The target is a protein from Pseudomonadota that contains a fluoroacetyl-CoA-specific thioesterase-like domain. Its binding site spans helices and strands and mixes hydrophobic and charged surfaces.

Target sequence: MSETARLVIGAKGHAALTVTEAESAPRIGSGTIAVLATPVMIRLMEAAALDAVEDSLPEGHHSLGVKLDVAHTAATPVGMRVEAEAELTAIDGRTLTFRVEARDAVETIGAGTHVRVVVEGARFLQRLARKTQAR

Starting 74-residue minibinder: SREERKLRRFIEVFEGYKGRLKELRQAHHADLREARGNGASEKKITEIDDAHNAATARALAKFEKEWAAVEASN

Computed backbone of the complex, before any changes:
Amino acid sequence: MSETARLVIGAKGHAALTVTEAESAPRIGSGTIAVLATPVMIRLMEAAALDAVEDSLPEGHHSLGVKLDVAHTAATPVGMRVEAEAELTAIDGRTLTFRVEARDAVETIGAGTHVRVVVEGARFLQRLARKTQAR
Amino acid sequence: SREERKLRRFIEVFEGYKGRLKELRQAHHADLREARGNGASEKKITEIDDAHNAATARALAKFEKEWAAVEASN
Repeated sequence: MSETARLVIGAKGHAALTVTEAESAPRIGSGTIAVLATPVMIRLMEAAALDAVEDSLPEGHHSLGVKLDVAHTAATPVGMRVEAEAELTAIDGRTLTFRVEARDAVETIGAGTHVRVVVEGARFLQRLARKTQAR
Repeated sequence: SREERKLRRFIEVFEGYKGRLKELRQAHHADLREARGNGASEKKITEIDDAHNAATARALAKFEKEWAAVEASN
């Protein structure tokens, strides 16, 4: 049984947050003006992709983010709500491609493409453990 | 072996965290569905999202503690 058999092209996921100082560029370290930090917008887009597919993966399987090609095109002030949406647009073996978008109350603030790979958690952790033992 | 037992503990912690996140996502979707069906305000939707984010942060904190405990174990 394929680890992607239950996934459907067009599946959508969502995530949202209200911007606080904790999500601001100065606090995150990605800039000096107190607006939503780009890394936080990107994290929200990844959360939306997880929301789209993660619960449809087989037991013991996980998706891992491997690529982001996104633009952050408008600033969002502290106090404003931001939403992200991810849509599954392609499946190629264990590789999942998403269209991602983020919006604040006024406008679209970012968009692009995100790629995730489905792995078996046990096998992934075994491989990771070899890096800590590389002495 | 000790290495195999430690790996099993990491897997257990990891899968427990994944299961908790699934529960939280399902509850969040249900809360949103109910609120929107009742014509909830934007403020109410924001409160539901904020509560979900807080619960997710607590789940991560618990996972981090459990992971660290396994790392420190022999």

Binder helix 1 lays L7, I11 and F14 against target L125, reaches target H62 with E15 and K18, and meets target D51, E54 and D55 with K22, R25 and H29. Helix 2 runs past target A16, T18 and R81 and adds W67 beside L125. All structures and outcomes here are computed, and none is confirmed by experiment.

Round 1 edits the starting binder, our first working design: F to Y at position 14, T to E at 46 and D to Y at 50. Frankly, the prediction looks like a large step backward. The original residues touch target H62 and L125, R81, and T18, respectively. The variant has no reliable placement, so the cause stays open.

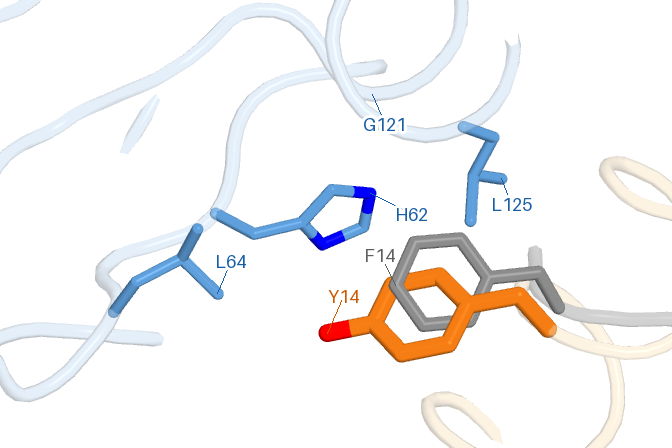
F to Y at position 14 near target H62 and L125, with the old side chain gray, the new one orange and target residues blue. Throughout, dashed lines are the polar contacts of just the one model drawn; the text goes by what most predictions agree on, which may be fewer bonds.

Round 2 tries I to M at position 11, E to N at 15 and K to Y at 22. This seems to diminish predicted affinity sharply. No trustworthy complex emerges, perhaps because contacts with target A122, L125, H62 and D55 are disturbed together.

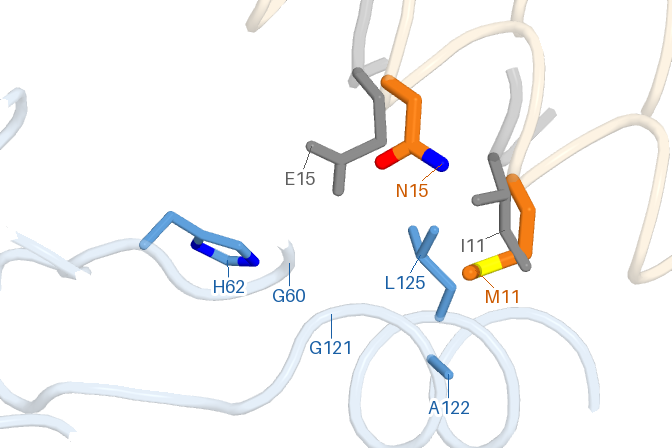
I to M at position 11 and E to N at 15, near target H62, A122 and L125.

Round 3 makes K to Q at position 18, D to E at 49 and D to N at 50. The computed effect on binding is strongly favorable, and all three enter the working design. Binder Q18 gives up a hydrogen bond to the target H61 backbone but stays against H62, where binder E15 now also packs. E49 keeps the salt bridge to target R81, while N50 and binder T46 lose hydrogen bonds to target T18 and R81. These contacts do not readily explain the gain.

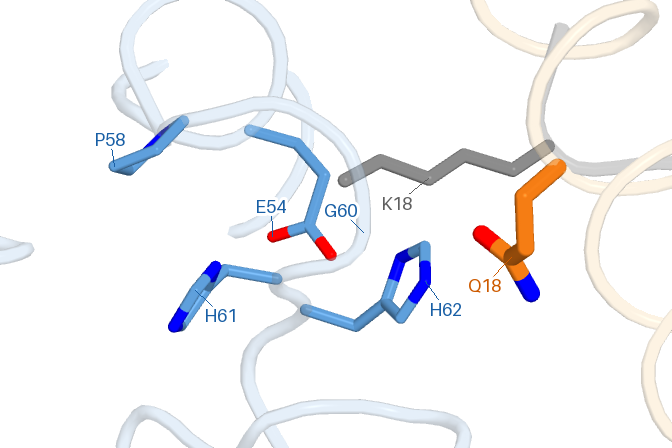
K to Q at position 18, near target H61 and H62.

Round 4 brings T to V at position 46 and E to V at 64. Introduced into this binder, the pair is a predicted improvement and is carried forward. Position 46 only grazes target T18 and R81 before and after, and 64 has no lasting target contact, so the benefit may be indirect.

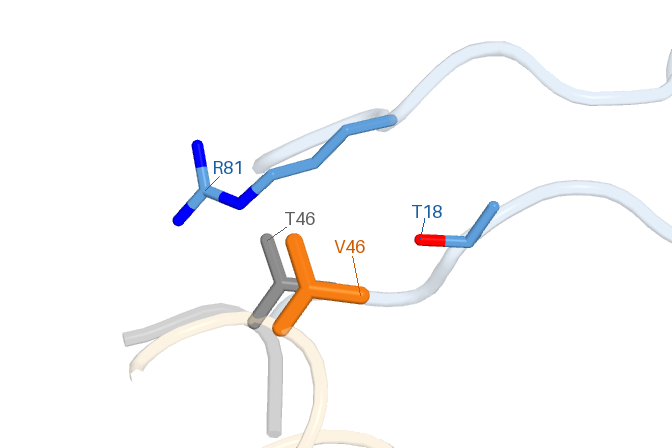
T to V at position 46, near target T18 and R81.

Round 5 tests F to L at position 10, E to D at 15 and E to V at 49. The modelled interaction loses much strength against the working design, and its geometry becomes uncertain. Valine cannot keep the salt bridge to target R81, and the shorter D15 may fail to reach target H62.

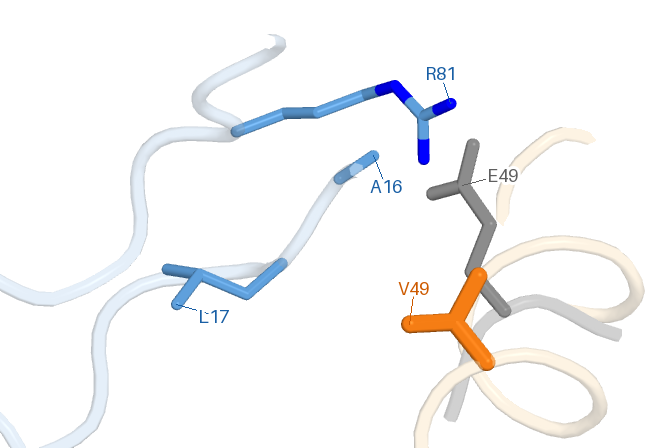
E to V at position 49, near target A16 and R81.

Round 6 combines F to M at position 14 with Q to I at 26. The variant is predicted to bind far worse. M14 still touches target H62 and L125 and adds G121, but binder E15 stops packing against H62. Position 26 remains marginal, so the lost aromatic ring is a plausible cause.

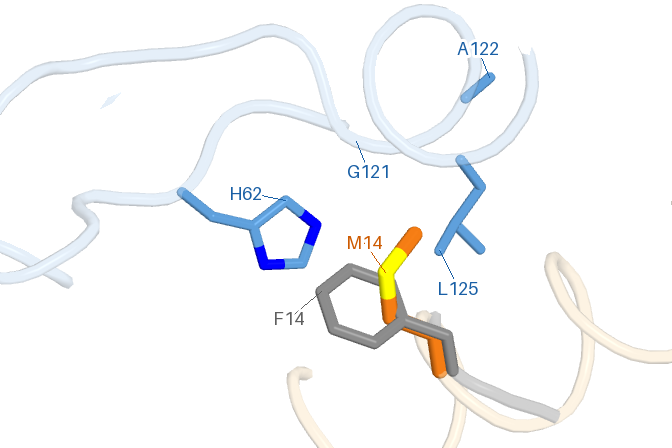
F to M at position 14, near target H62, G121 and L125.

Round 7 makes I to R at position 11 and E to Q at 15. In the prediction, this looks like a major step backward. R11 stays against target A122 and L125, placing charge on a nonpolar patch. Q15 lets go of target H62 and binder K22 leaves target D55; a new hydrogen bond from binder Q18 to H62 apparently cannot compensate.

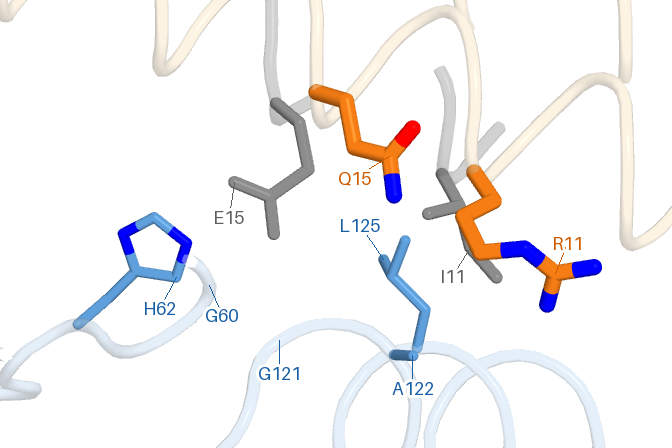
I to R at position 11 and E to Q at 15, near target H62, A122 and L125.

Round 8 tries E to D at position 3, I to V at 11 and N to E at 53. These seem to cut computed affinity greatly. D3 loses a faint contact with target Q133, while V11 retains isoleucine's partners. E53 loses the hydrogen bond to the target A16 backbone, possibly because glutamate lacks asparagine's donor group, and binder E49 also comes off A16.

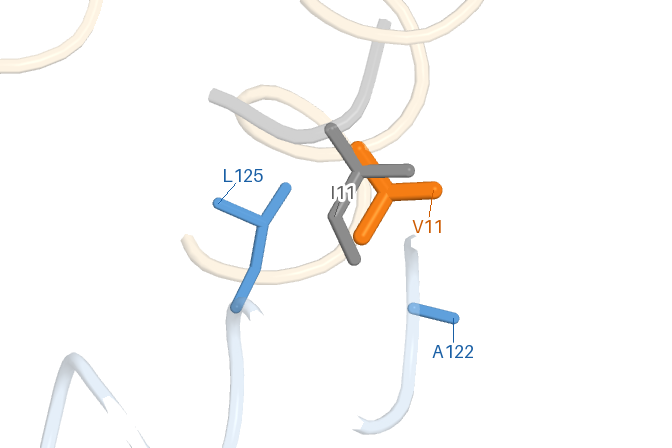
I to V at position 11, near target A122 and L125.

Round 9 pairs E to N at position 3 with Q to L at 18. The expected effect on binding is strongly unfavorable. N3 stays peripheral and L18 still rests on target H62, but binder F14 and K22 lose their packing with target H62 and D55. Leucine may shift how the helix sits.

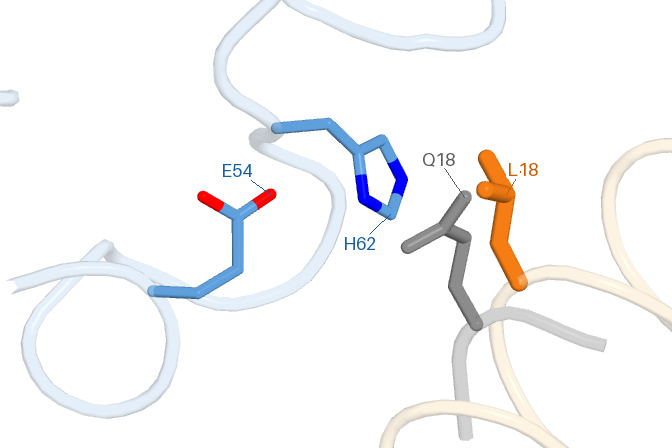
Q to L at position 18, near target E54 and H62.

Round 10 brings R to H at position 25 and H to K at 29. Together they are a large predicted setback for binding. Position 25 trades target E54 and D55 for D51, while 29 trades D51 for a salt bridge with D55, and binder K22 loses its packing there. The acidic patch appears to care where each partner sits.

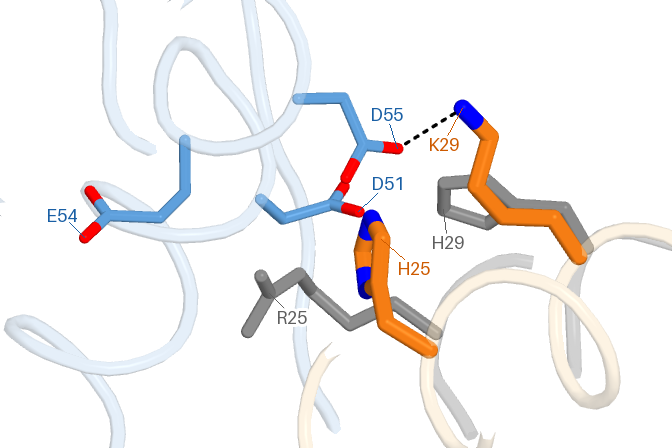
R to H at position 25 and H to K at 29, near target D51, E54 and D55.

Round 11 tests R to L at position 25 and V to Q at 46. The computed interaction is far weaker than the working design's, with no dependable arrangement. V46 makes little contact, so the likelier cause is that leucine cannot replace arginine's salt bridge to target D55.

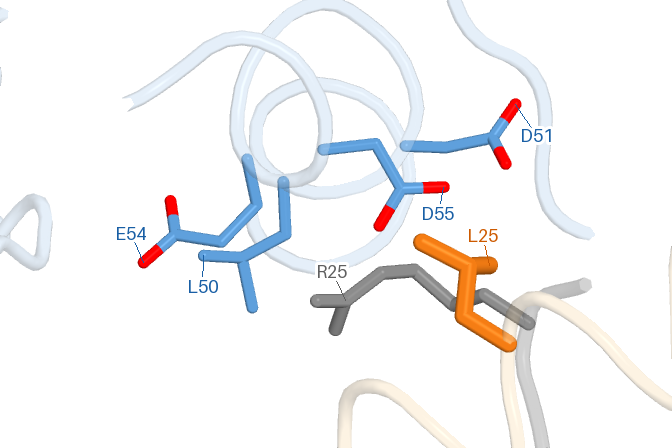
R to L at position 25, near target E54 and D55.

Round 12 makes A to K at position 30 and N to D at 50. The variant is expected to bind worse. Position 30 still has no stable target contact and 50 still only brushes target T18, so the contacts offer no explanation.

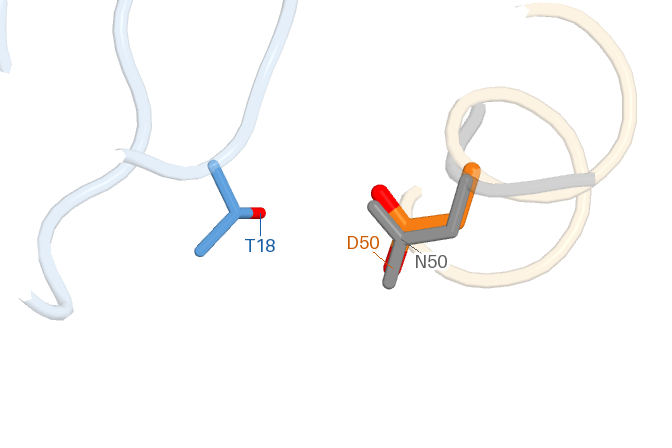
N to D at position 50, near target T18.

Round 13 tries E to D at position 15 and R to K at 25. The modelled mutant looks like a long step backward and cannot be placed with confidence. Both charges are preserved, suggesting that reach and shape matter at target H62, D55 or both.

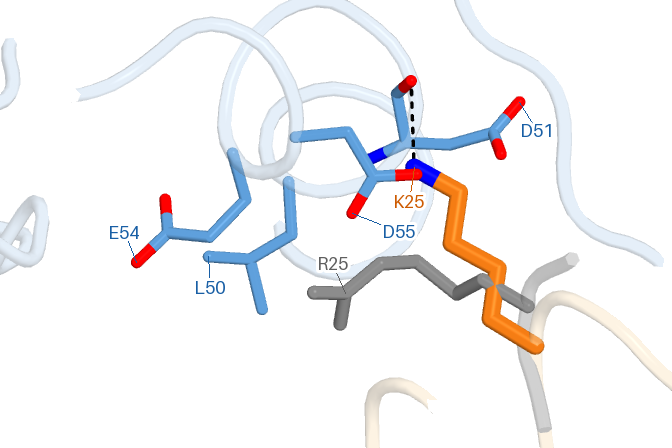
R to K at position 25, near target D51, E54 and D55.

Round 14 combines L to I at position 7 with E to Q at 15. This seems to lower predicted affinity steeply. I7 keeps target Q126 but exchanges L125 for A129. As in round 7, Q15 releases target H62, binder Q18 bonds to it instead, and binder K22 leaves target D55. The repetition suggests that Q15 drives this rearrangement.

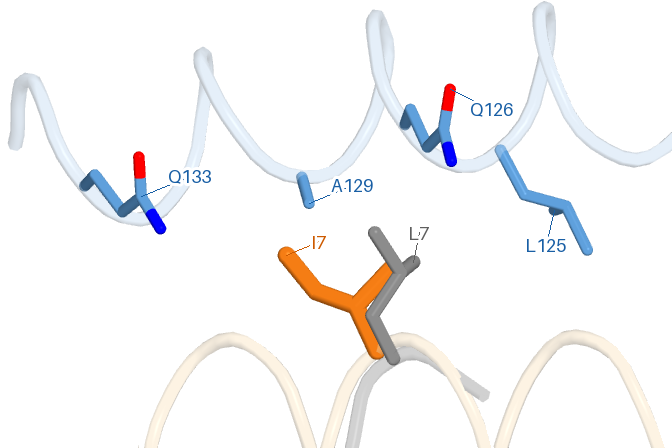
L to I at position 7, near target L125, Q126 and A129.

Round 15 makes I to A at position 11, E to D at 15 and E to G at 49. The predicted effect on binding is highly unfavorable, with no credible docking. Shortening all three side chains probably weakens their hold on target L125, H62 and R81, and glycine may also loosen the helix.

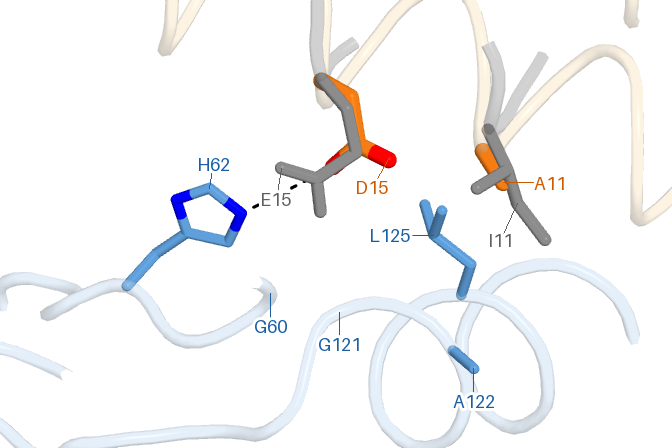
E to D at position 15 and I to A at 11, near target H62, A122 and L125.

Round 16 brings L to M at position 7, I to W at 11 and W to Y at 67. In this binder, they are a severe computed setback. W11 still covers target A122 and L125, but M7 and Y67 both lose L125, and binder E15 no longer packs against target H62. One bulky residue apparently cannot replace the fitted cluster.

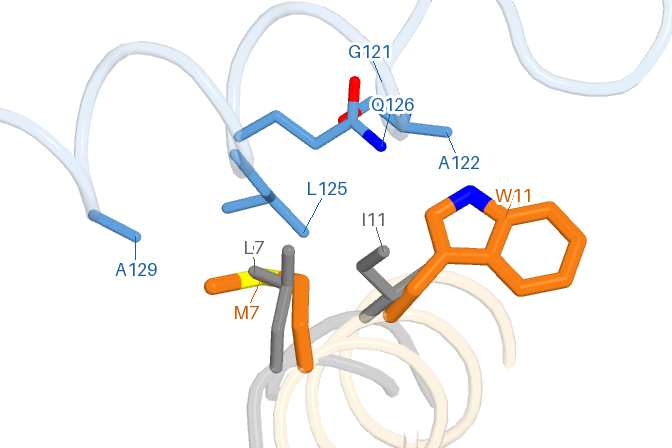
I to W at position 11 and L to M at 7, near target A122, L125 and A129.

Round 17 tests V to Y at position 46 and E to D at 49. The modelled interaction loses strength against the working design. Y46 gains packing against target R81, whereas D49 keeps the salt bridge but no longer lies against target A16 or R81. Glutamate's extra methylene may give the better fit.

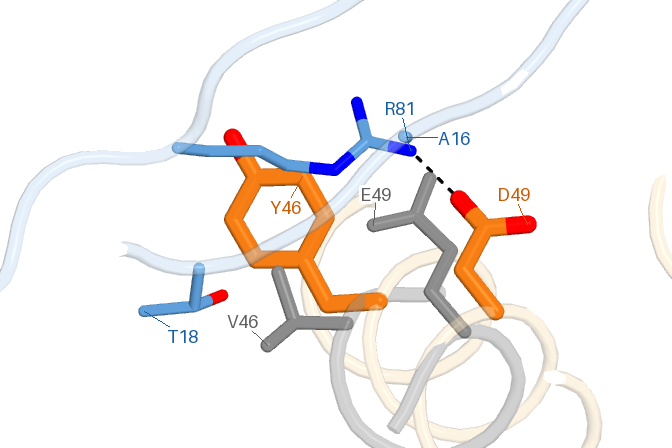
E to D at position 49 and V to Y at 46, near target A16, T18 and R81.

Round 18 tries I to A at position 11, Q to H at 18 and N to Q at 53. The variant is predicted to bind much worse. H18 and Q53 preserve their contacts with target H62 and A16. A11, however, loses target A122 and scarcely reaches L125, a likely cost, and binder E15 loses its packing against H62.

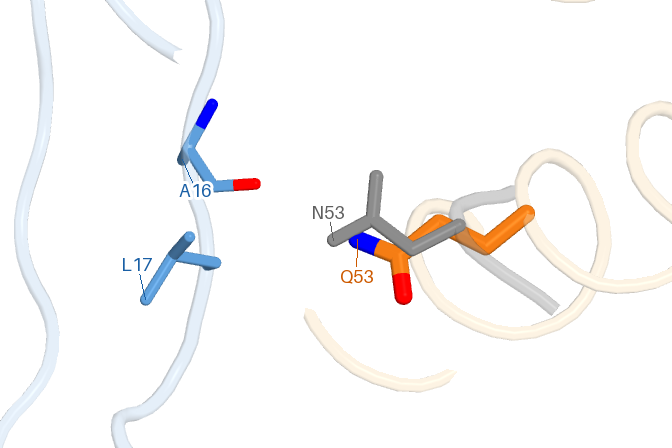
N to Q at position 53, near target A16 and L17.

Round 19 makes E to K at position 3, I to K at 11 and H to R at 29. The prediction looks like a big step backward. K3 remains peripheral, R29 gains salt bridges to target D51 and D55, and binder Q18 gains a hydrogen bond to target H62. Holding charged K11 against target A122 and L125 may outweigh these additions.

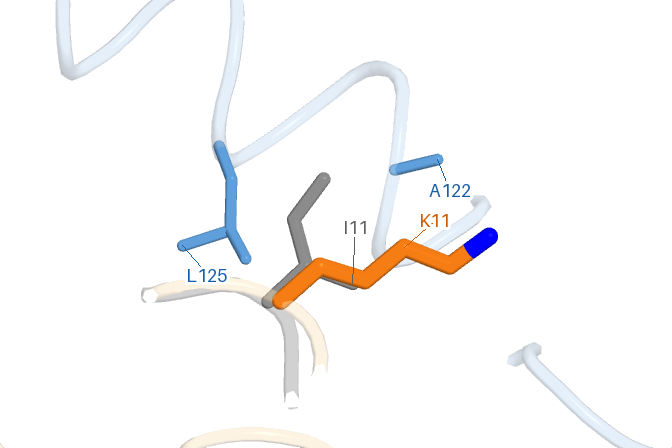
I to K at position 11, near target A122 and L125.

The best design overall comes from round 4 and is predicted to bind far better than the start. It carries K to Q at position 18, T to V at 46, D to E at 49, D to N at 50 and E to V at 64.

Final sequence: SREERKLRRFIEVFEGYQGRLKELRQAHHADLREARGNGASEKKIVEIENAHNAATARALAKFVKEWAAVEASN

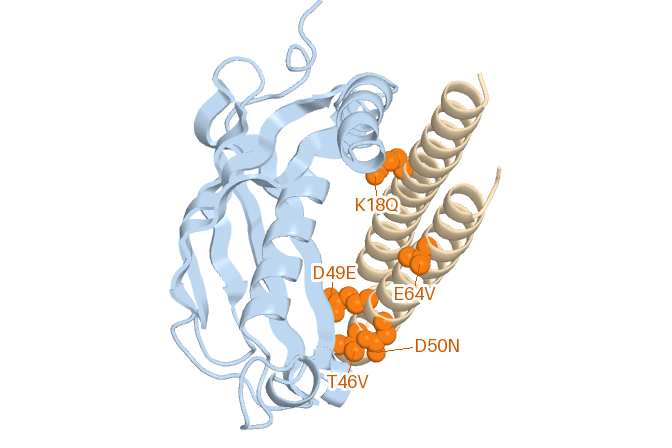
The final complex, with the target pale blue, the binder pale orange and side chains that differ from the start as orange spheres.

Because every round combines edits, preferences at single positions are inferences. The predictions favor a fitted hydrophobic cluster of binder L7, I11, F14 and W67 around target L125, with a full-length glutamate at 15 and a neutral, polar Q18 against target H62. The target's acidic patch suits basic K22 and R25, with H29 hydrogen bonding to target D51. On helix 2, the predictions favor E49 reaching target R81 and an amide at 53 for the target A16 backbone, with uncharged residues at 46, 50 and 64. They disfavor charge or a change of size at 11, shortening or neutralizing E15 or E49, and replacing R25, even when a variant keeps the same charges or adds contacts elsewhere.